Scientist: The target is a phage head-tail adaptor from Aneurinibacillus: MAEGTVIQPRYLDVIRDAADAAVAKSLVTINGEQKEFPIYRTLVDGYKIRKYIYIQNDTGHITNAVLLDHTGNQLAIKTHNVQKGTDGFVICFELEIKLEVK

The starting binder is a nanobody: QVQLQESGGGLVQAGGSLRLSCAASGSLSSFIGVGWYRQAPGKQRELVAHSVGRTRKDYADSVKGRFTISRDNAKNTVYLQMNSLKPEDTAVYYCNADRFTADDDFDDYWGQGTQVTVSS

Folding the sequences together gives this model.
Amino acid sequence: MAEGTVIQPRYLDVIRDAADAAVAKSLVTINGEQKEFPIYRTLVDGYKIRKYIYIQNDTGHITNAVLLDHTGNQLAIKTHNVQKGTDGFVICFELEIKLEVK
Amino acid sequence: QVQLQESGGGLVQAGGSLRLSCAASGSLSSFIGVGWYRQAPGKQRELVAHSVGRTRKDYADSVKGRFTISRDNAKNTVYLQMNSLKPEDTAVYYCNADRFTADDDFDDYWGQGTQVTVSS
């Protein structure tokens, strides 16, 4: 008879909700300077979390985007190499919550 | 102030197609995000498709490759093309749109829903 740890859905629900709540804002590097942007929208699909940042009017070279927690710690970093013109630009952090038993 | 009205729902056999429309009473060009959600009996409302800006579209894994969201700002209409429909797609489908109103805030608008029923 095989035995093992089985992760229940509630445990993943708790972790997903905590991961969502940890994100306070973003920093985007445009033309070599960091600028803060709010989280425009969060979409959740099961244990996938999408955090969207929308840059409307800024123009220039986007090289980096970072999600920050409420105390300014980095949670996720995404590299870019985009020359943004006058059209709006969307940055999306797509995260999937998984828990493995070792 | 903005009203969203869905249409195009109905009864369809599995494997079939439907195209949902969502007419906005105001200008869709002022909205950043548009989307479709669905709610089946006894279940929570779930994301189906979301479009942000001009280029970003995201889909629930359950519909990816079968459903396509689009919008026509000139007609103030959001569409959901649903192909290869399955009985599991049976639900009330809701249109959603959002836009900024002030720093860090935005309005969120919902339609009243349209029923899609997929028979086996």

Numbering each chain sequentially, how does the binder sit?

Colleague: Every structure and binding outcome here comes from computer prediction, with nothing measured in the lab. The nanobody lies against the target's strands around Tyr40 and Arg41. In CDR3, Asp98 engages both, Asp108 forms a salt bridge with that arginine, and Phe100 rests against target Tyr40 and Tyr54, as does CDR1's Ile32. CDR2 reaches target Arg50, Tyr52 and Val90.

Scientist: What would you anticipate from p.Asp58Phe with p.Asp104Tyr in the binder?

Colleague: A predicted improvement, making this mutant the incumbent, the design that replacements build on. In CDR2, position 58 trades a salt bridge to target Arg50 and a hydrogen bond for packing against target Tyr52 and Val90. In CDR3, position 104 moves from target Pro38 to Phe37. The pose shifts, bringing binder His50 onto target Tyr40. Neither replacement can take sole credit.

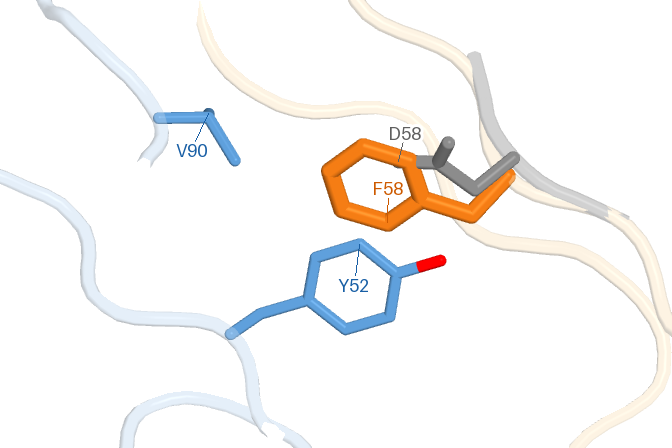
The p.Asp58Phe site, with the old side chain gray, the new orange, and target Tyr52 and Val90 blue. Throughout, dashed lines are the polar contacts of just the one model drawn; the text goes by what most predictions agree on, which may be fewer bonds.

Scientist: How does binding shift, if at all, with p.Gly33Pro?

Colleague: Sharply downward in the prediction, with no reliable pose. This CDR1 glycine only grazes target Tyr40, so proline's constrained backbone may distort the loop.

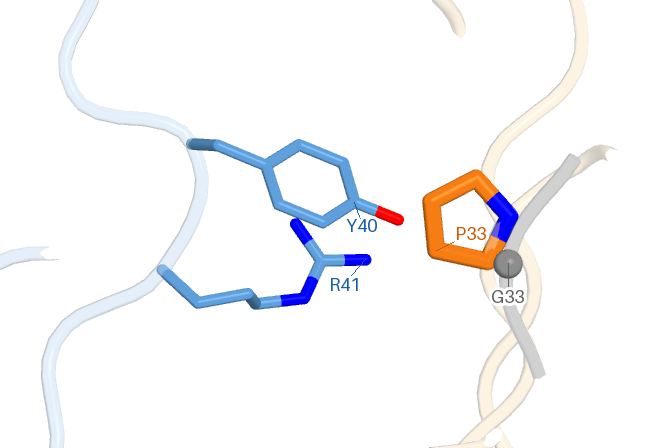
p.Gly33Pro overlaid on the earlier pose, beside target Tyr40 and Arg41.

Scientist: Does p.Asp108Ile damage the interface?

Colleague: Yes, predicted binding suffers badly. The salt bridge to target Arg41 disappears, and isoleucine finds no lasting contact, suggesting that the charge pairing matters.

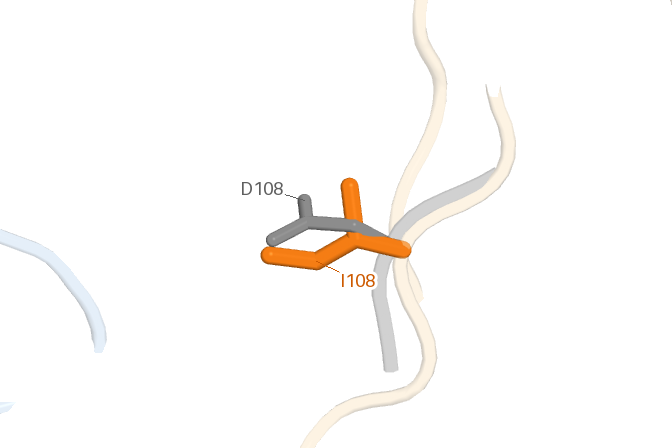
p.Asp108Ile, with no target residue close enough to draw.

Scientist: What would you expect from p.Phe106Met?

Colleague: A predicted decline. Both side chains meet target Tyr40 from CDR3, but the pose shifts and binder His50 loses that tyrosine. A rigid ring may brace this arrangement better than flexible methionine.

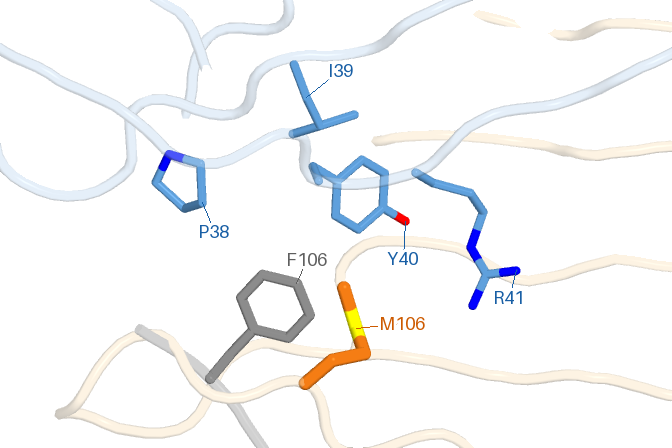
p.Phe106Met beside target Pro38, Ile39, Tyr40 and Arg41.

Scientist: How does binding respond to p.Arg56Tyr, p.Asp103Asn and p.Tyr104Trp together?

Colleague: It is predicted to fall steeply. Binder position 56 exchanges target Val90 for Arg50, Tyr52 and Cys92, while the tryptophan keeps target Phe37 and adds Pro38. However, position 103 loses its hydrogen bond to target Asn57, and binder His50 leaves target Tyr40. Those losses may outweigh the added packing.

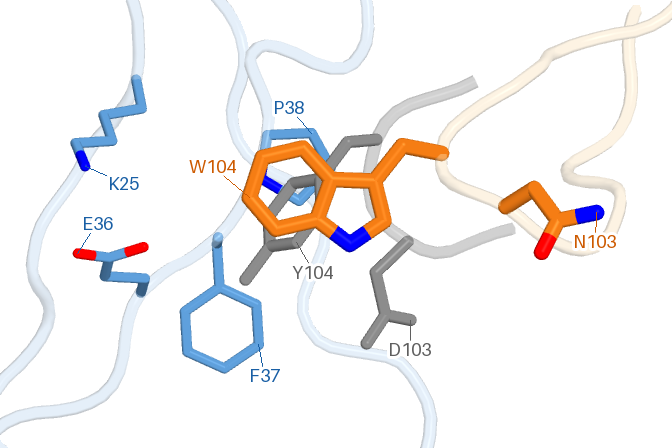
p.Tyr104Trp and p.Asp103Asn with target Lys25, Glu36, Phe37 and Pro38.

Scientist: Do p.Gly33Phe and p.Tyr104Arg harm the interface?

Colleague: Yes, severely in the model, which finds no trustworthy pose. Phenylalanine might crowd the spot where glycine skims target Tyr40, and arginine removes the ring lying against target Phe37. Either could be responsible.

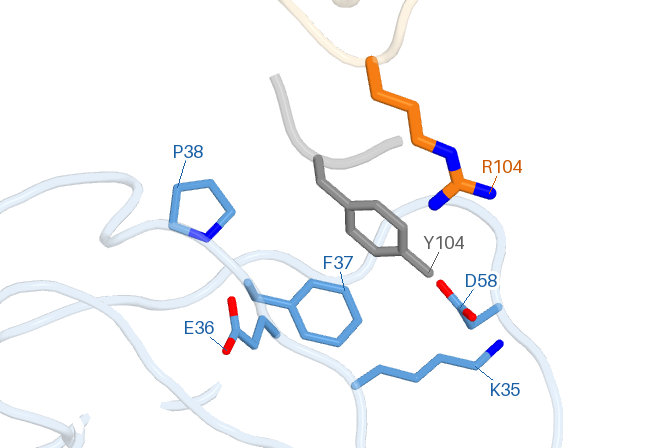
p.Tyr104Arg overlaid on the earlier pose, near target Lys35, Glu36, Phe37, Pro38 and Asp58.

Scientist: What do you anticipate from p.Asp98Tyr, p.Phe100Val and p.Asp103Leu?

Colleague: A large predicted decline, again without a dependable pose. The original aspartates bond to target Tyr40, Arg41 and Asn57, and the phenylalanine covers target Tyr40, Tyr54 and Gln56. Replacing all three probably strips away much of CDR3's support.

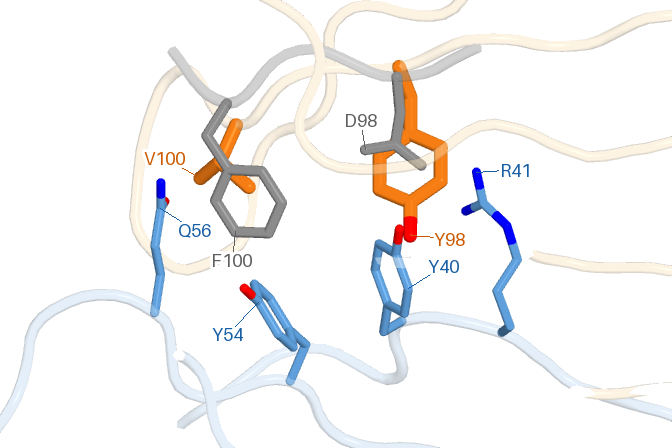
p.Asp98Tyr and p.Phe100Val overlaid on the earlier pose, with target Tyr40, Arg41, Tyr54 and Gln56.

Scientist: Does binding shift with p.Arg56Ile?

Colleague: It shifts upward in the prediction, and this mutant becomes the incumbent. The CDR2 isoleucine keeps arginine's contact with target Val90 and adds Tyr54, while binder Phe58 gains target Tyr40 and Arg41. A compact, uncharged side chain seems to suit this hydrophobic patch.

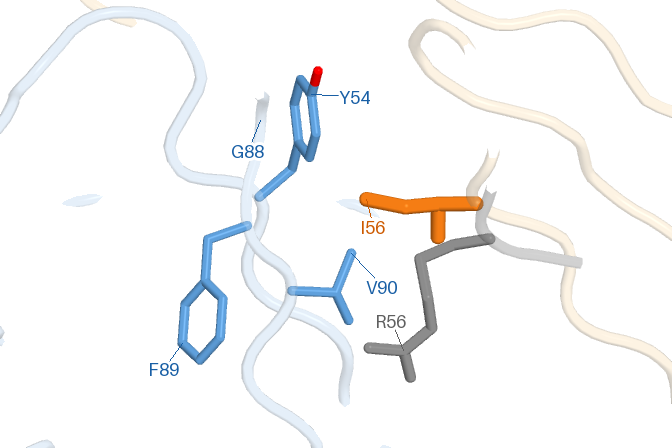
p.Arg56Ile beside target Tyr54, Gly88, Phe89 and Val90.

Scientist: Does p.Asp105Tyr damage the interface?

Colleague: No, predicted binding holds about level, and the incumbent stays. Neither side chain at this CDR3 position steadily touches the target, which may explain the tolerance.

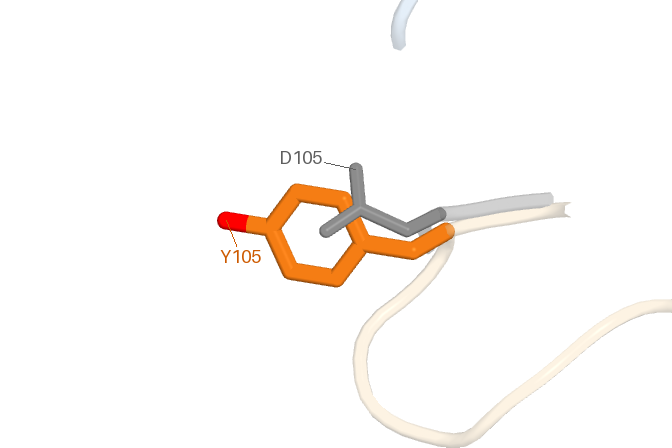
p.Asp105Tyr, with no target residue near enough to show.

Scientist: What would you expect from p.Arg54Leu, p.Asp98Ile and p.Tyr104Phe?

Colleague: A decline in computed binding. Binder position 54 loses a glancing contact with target Asp87. Isoleucine at 98 touches target Arg41 but forfeits the salt bridge and the hydrogen bond to target Tyr40. Lacking a hydroxyl, position 104 loses its hydrogen bond to the target's Asp58 and moves to target Lys25 and Pro38. The lost polar bonds are a plausible cause.

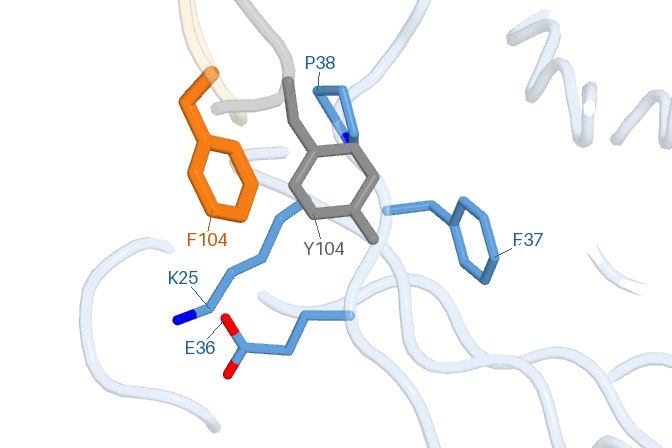
p.Tyr104Phe with target Lys25, Glu36, Phe37 and Pro38.

Scientist: How does binding move with p.Phe58Asp, p.Tyr104Asn and p.Phe106Leu?

Colleague: Far downward, the model predicts. The pose shifts as binder Asp58 regains target Arg50 and abandons Tyr40 and Arg41. The asparagine has no stable partner here, and the leucine keeps target Tyr40 but loses Pro38. The restored salt bridge apparently cannot repay the lost packing.

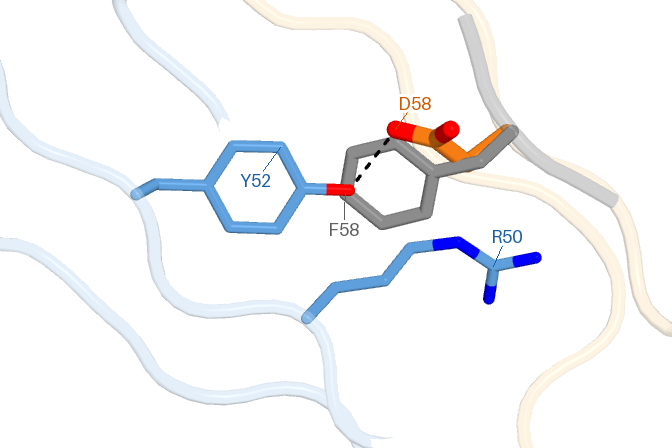
p.Phe58Asp beside target Arg50 and Tyr52.

Scientist: Do p.Phe100Gly, p.Tyr104Ala and p.Phe106Leu hurt the interface?

Colleague: Yes, modelled binding suffers greatly. The three rings cover target Phe37, Pro38, Tyr40 and Tyr54, whereas their replacements manage only glycine's faint brush with Tyr40. CDR3 probably needs some of that bulk to fill the interface.

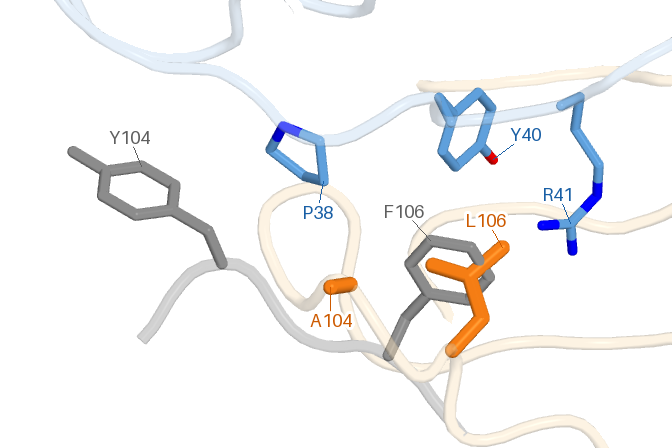
p.Tyr104Ala and p.Phe106Leu with target Pro38, Tyr40 and Arg41.

Scientist: What do you anticipate from p.Ile32Leu, p.Phe58Met and p.Tyr104Asn?

Colleague: A predicted improvement, and all three enter the incumbent. Leucine retains target Tyr54 and Gln56, and methionine retains target Tyr40, Arg41 and Tyr52. Asparagine stays against target Phe37 and hydrogen-bonds to the backbone of target Glu36, where tyrosine bonds to target Asp58. Such similar contacts don't fully explain the gain, but neither 58 nor 104 appears to require a ring.

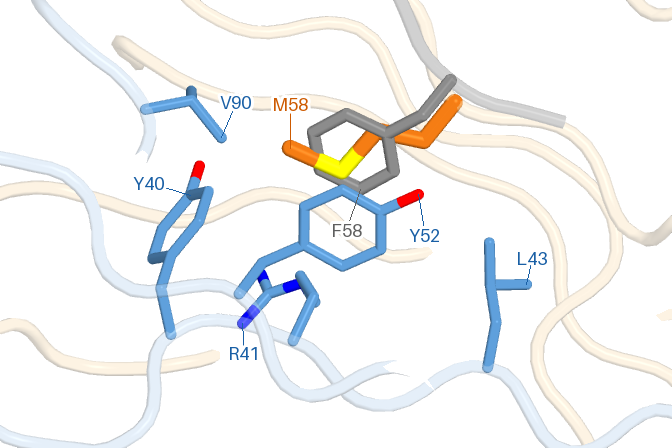
p.Phe58Met among target Tyr40, Arg41, Leu43, Tyr52 and Val90.

Scientist: How does binding shift, if at all, with p.Asp98Gly?

Colleague: Steeply downward in the prediction. Glycine loses both the hydrogen bond to target Tyr40 and the salt bridge to Arg41, and binder His50 and Met58 also lose interactions with that arginine. This lone replacement suggests that the aspartate organizes the centre of the interface.

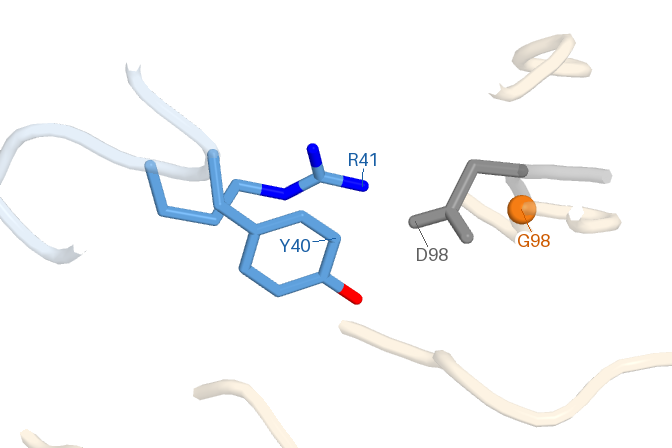
p.Asp98Gly beside target Tyr40 and Arg41.

Scientist: Do p.Leu32Ser, p.Met58Trp and p.Asp108Tyr damage the interface?

Colleague: Yes, predicted binding suffers heavily. Serine hydrogen-bonds to target Gln56 but leaves Tyr54, while tryptophan keeps methionine's partners and adds target Val90. Tyrosine reaches the backbone of target Tyr40 and lies against Arg41 without a salt bridge. That echoes p.Asp108Ile, though the blame here may be shared.

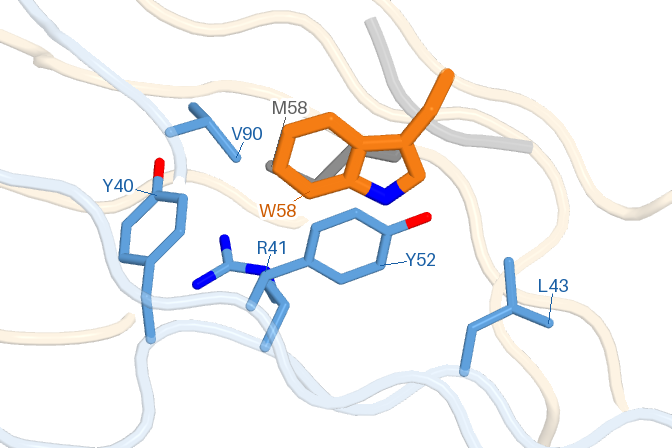
p.Met58Trp among target Tyr40, Arg41, Leu43, Tyr52 and Val90.

Scientist: What would you expect from p.Leu32Ile with p.Met58Asp?

Colleague: A large predicted decline. Position 32 swaps target Gln56 for Tyr40, and position 58 again trades central packing for a salt bridge to target Arg50. The pose shifts, and binder His50 loses target Tyr40. Aspartate may draw CDR2 into a less favorable position, although it isn't changed alone.

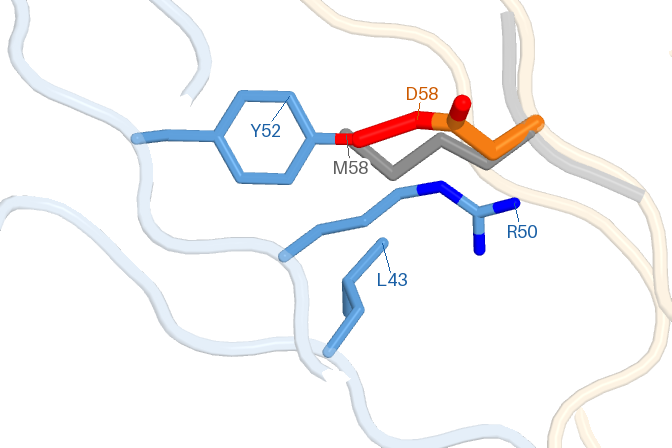
p.Met58Asp beside target Leu43, Arg50 and Tyr52.

Scientist: How does binding respond to p.His50Tyr with p.Val52Met?

Colleague: It drops sharply in the model. Tyrosine keeps target Arg41 but loses histidine's packing and hydrogen bond with Tyr40. Methionine adds target Val90 to valine's partners, yet binder Leu32, Leu47 and Ile56 each lose contacts. The larger pair may overfill the space beneath CDR2.

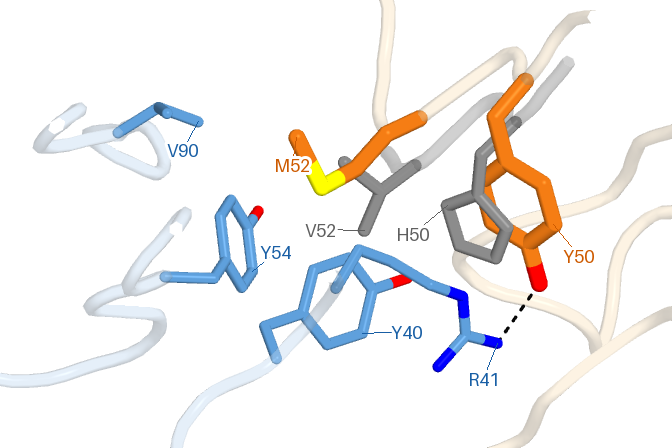
p.His50Tyr and p.Val52Met with target Tyr40, Arg41, Tyr54 and Val90.

Scientist: Do p.Tyr59Gly, p.Asp98Ala and p.Asn104Phe harm the interface?

Colleague: Yes, predicted binding is far worse, with no credible pose. Alanine cannot reproduce aspartate's bonds to target Tyr40 and Arg41, nor phenylalanine the asparagine's bond to target Glu36. Binder Tyr59 meets target Arg50 through a backbone hydrogen bond, which flexible glycine might loosen. Their effects can't be separated.

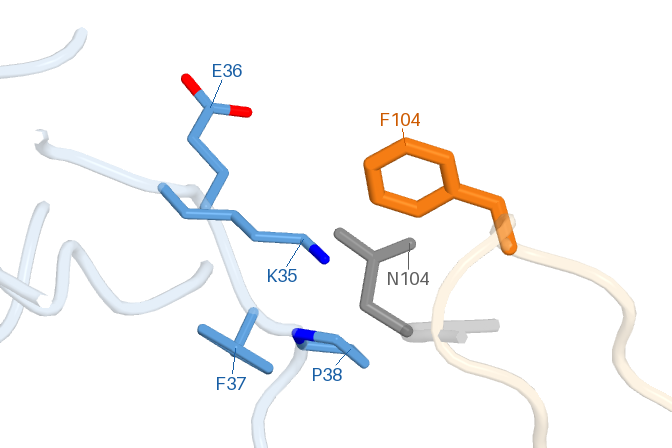
p.Asn104Phe overlaid on the earlier pose, near target Lys35, Glu36, Phe37 and Pro38.

Scientist: Which design is best overall?

Colleague: The incumbent carrying p.Ile32Leu, p.Arg56Ile, p.Asp58Met and p.Asp104Asn relative to the start. Its interface is confidently modelled, and its predicted binding is far better than the starting design's.

Its sequence is: QVQLQESGGGLVQAGGSLRLSCAASGSLSSFLGVGWYRQAPGKQRELVAHSVGRTIKMYADSVKGRFTISRDNAKNTVYLQMNSLKPEDTAVYYCNADRFTADNDFDDYWGQGTQVTVSS

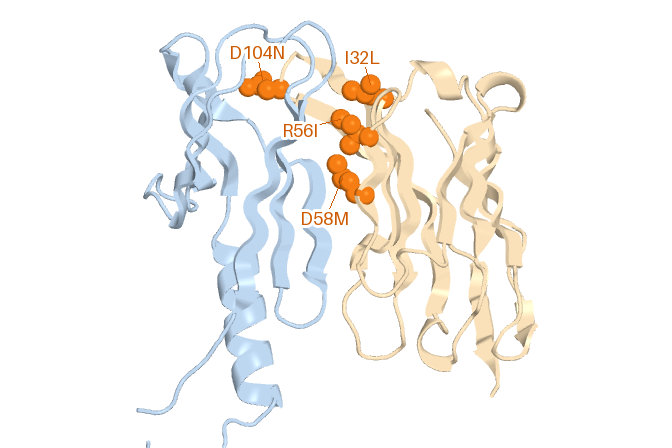
The whole final complex, with the target pale blue, the binder pale orange, and side chains that differ from the start as orange spheres.

Scientist: So what does this target want from a binder?

Colleague: The predictions favor surrounding target Tyr40 and Arg41. The binder supplies acids at 98 and 108 for the arginine, histidine at 50 to engage both residues, and phenylalanines at 100 and 106 against the tyrosine. Around that centre, they favor moderately sized hydrophobic side chains at binder positions 32, 52, 56 and 58, covering target Tyr52, Tyr54 and Val90. Position 104 can take asparagine or tyrosine depending on the accompanying replacements, and 105 tolerates tyrosine.

The predictions argue against removing either central acid, stripping CDR3's rings, enlarging 50 and 52 together, or putting proline, and possibly bulk, at Gly33. They also disfavor the mutants that restore aspartate at binder position 58, despite its salt bridge. An added contact seems worth little if it costs the hold on target Tyr40 and Arg41.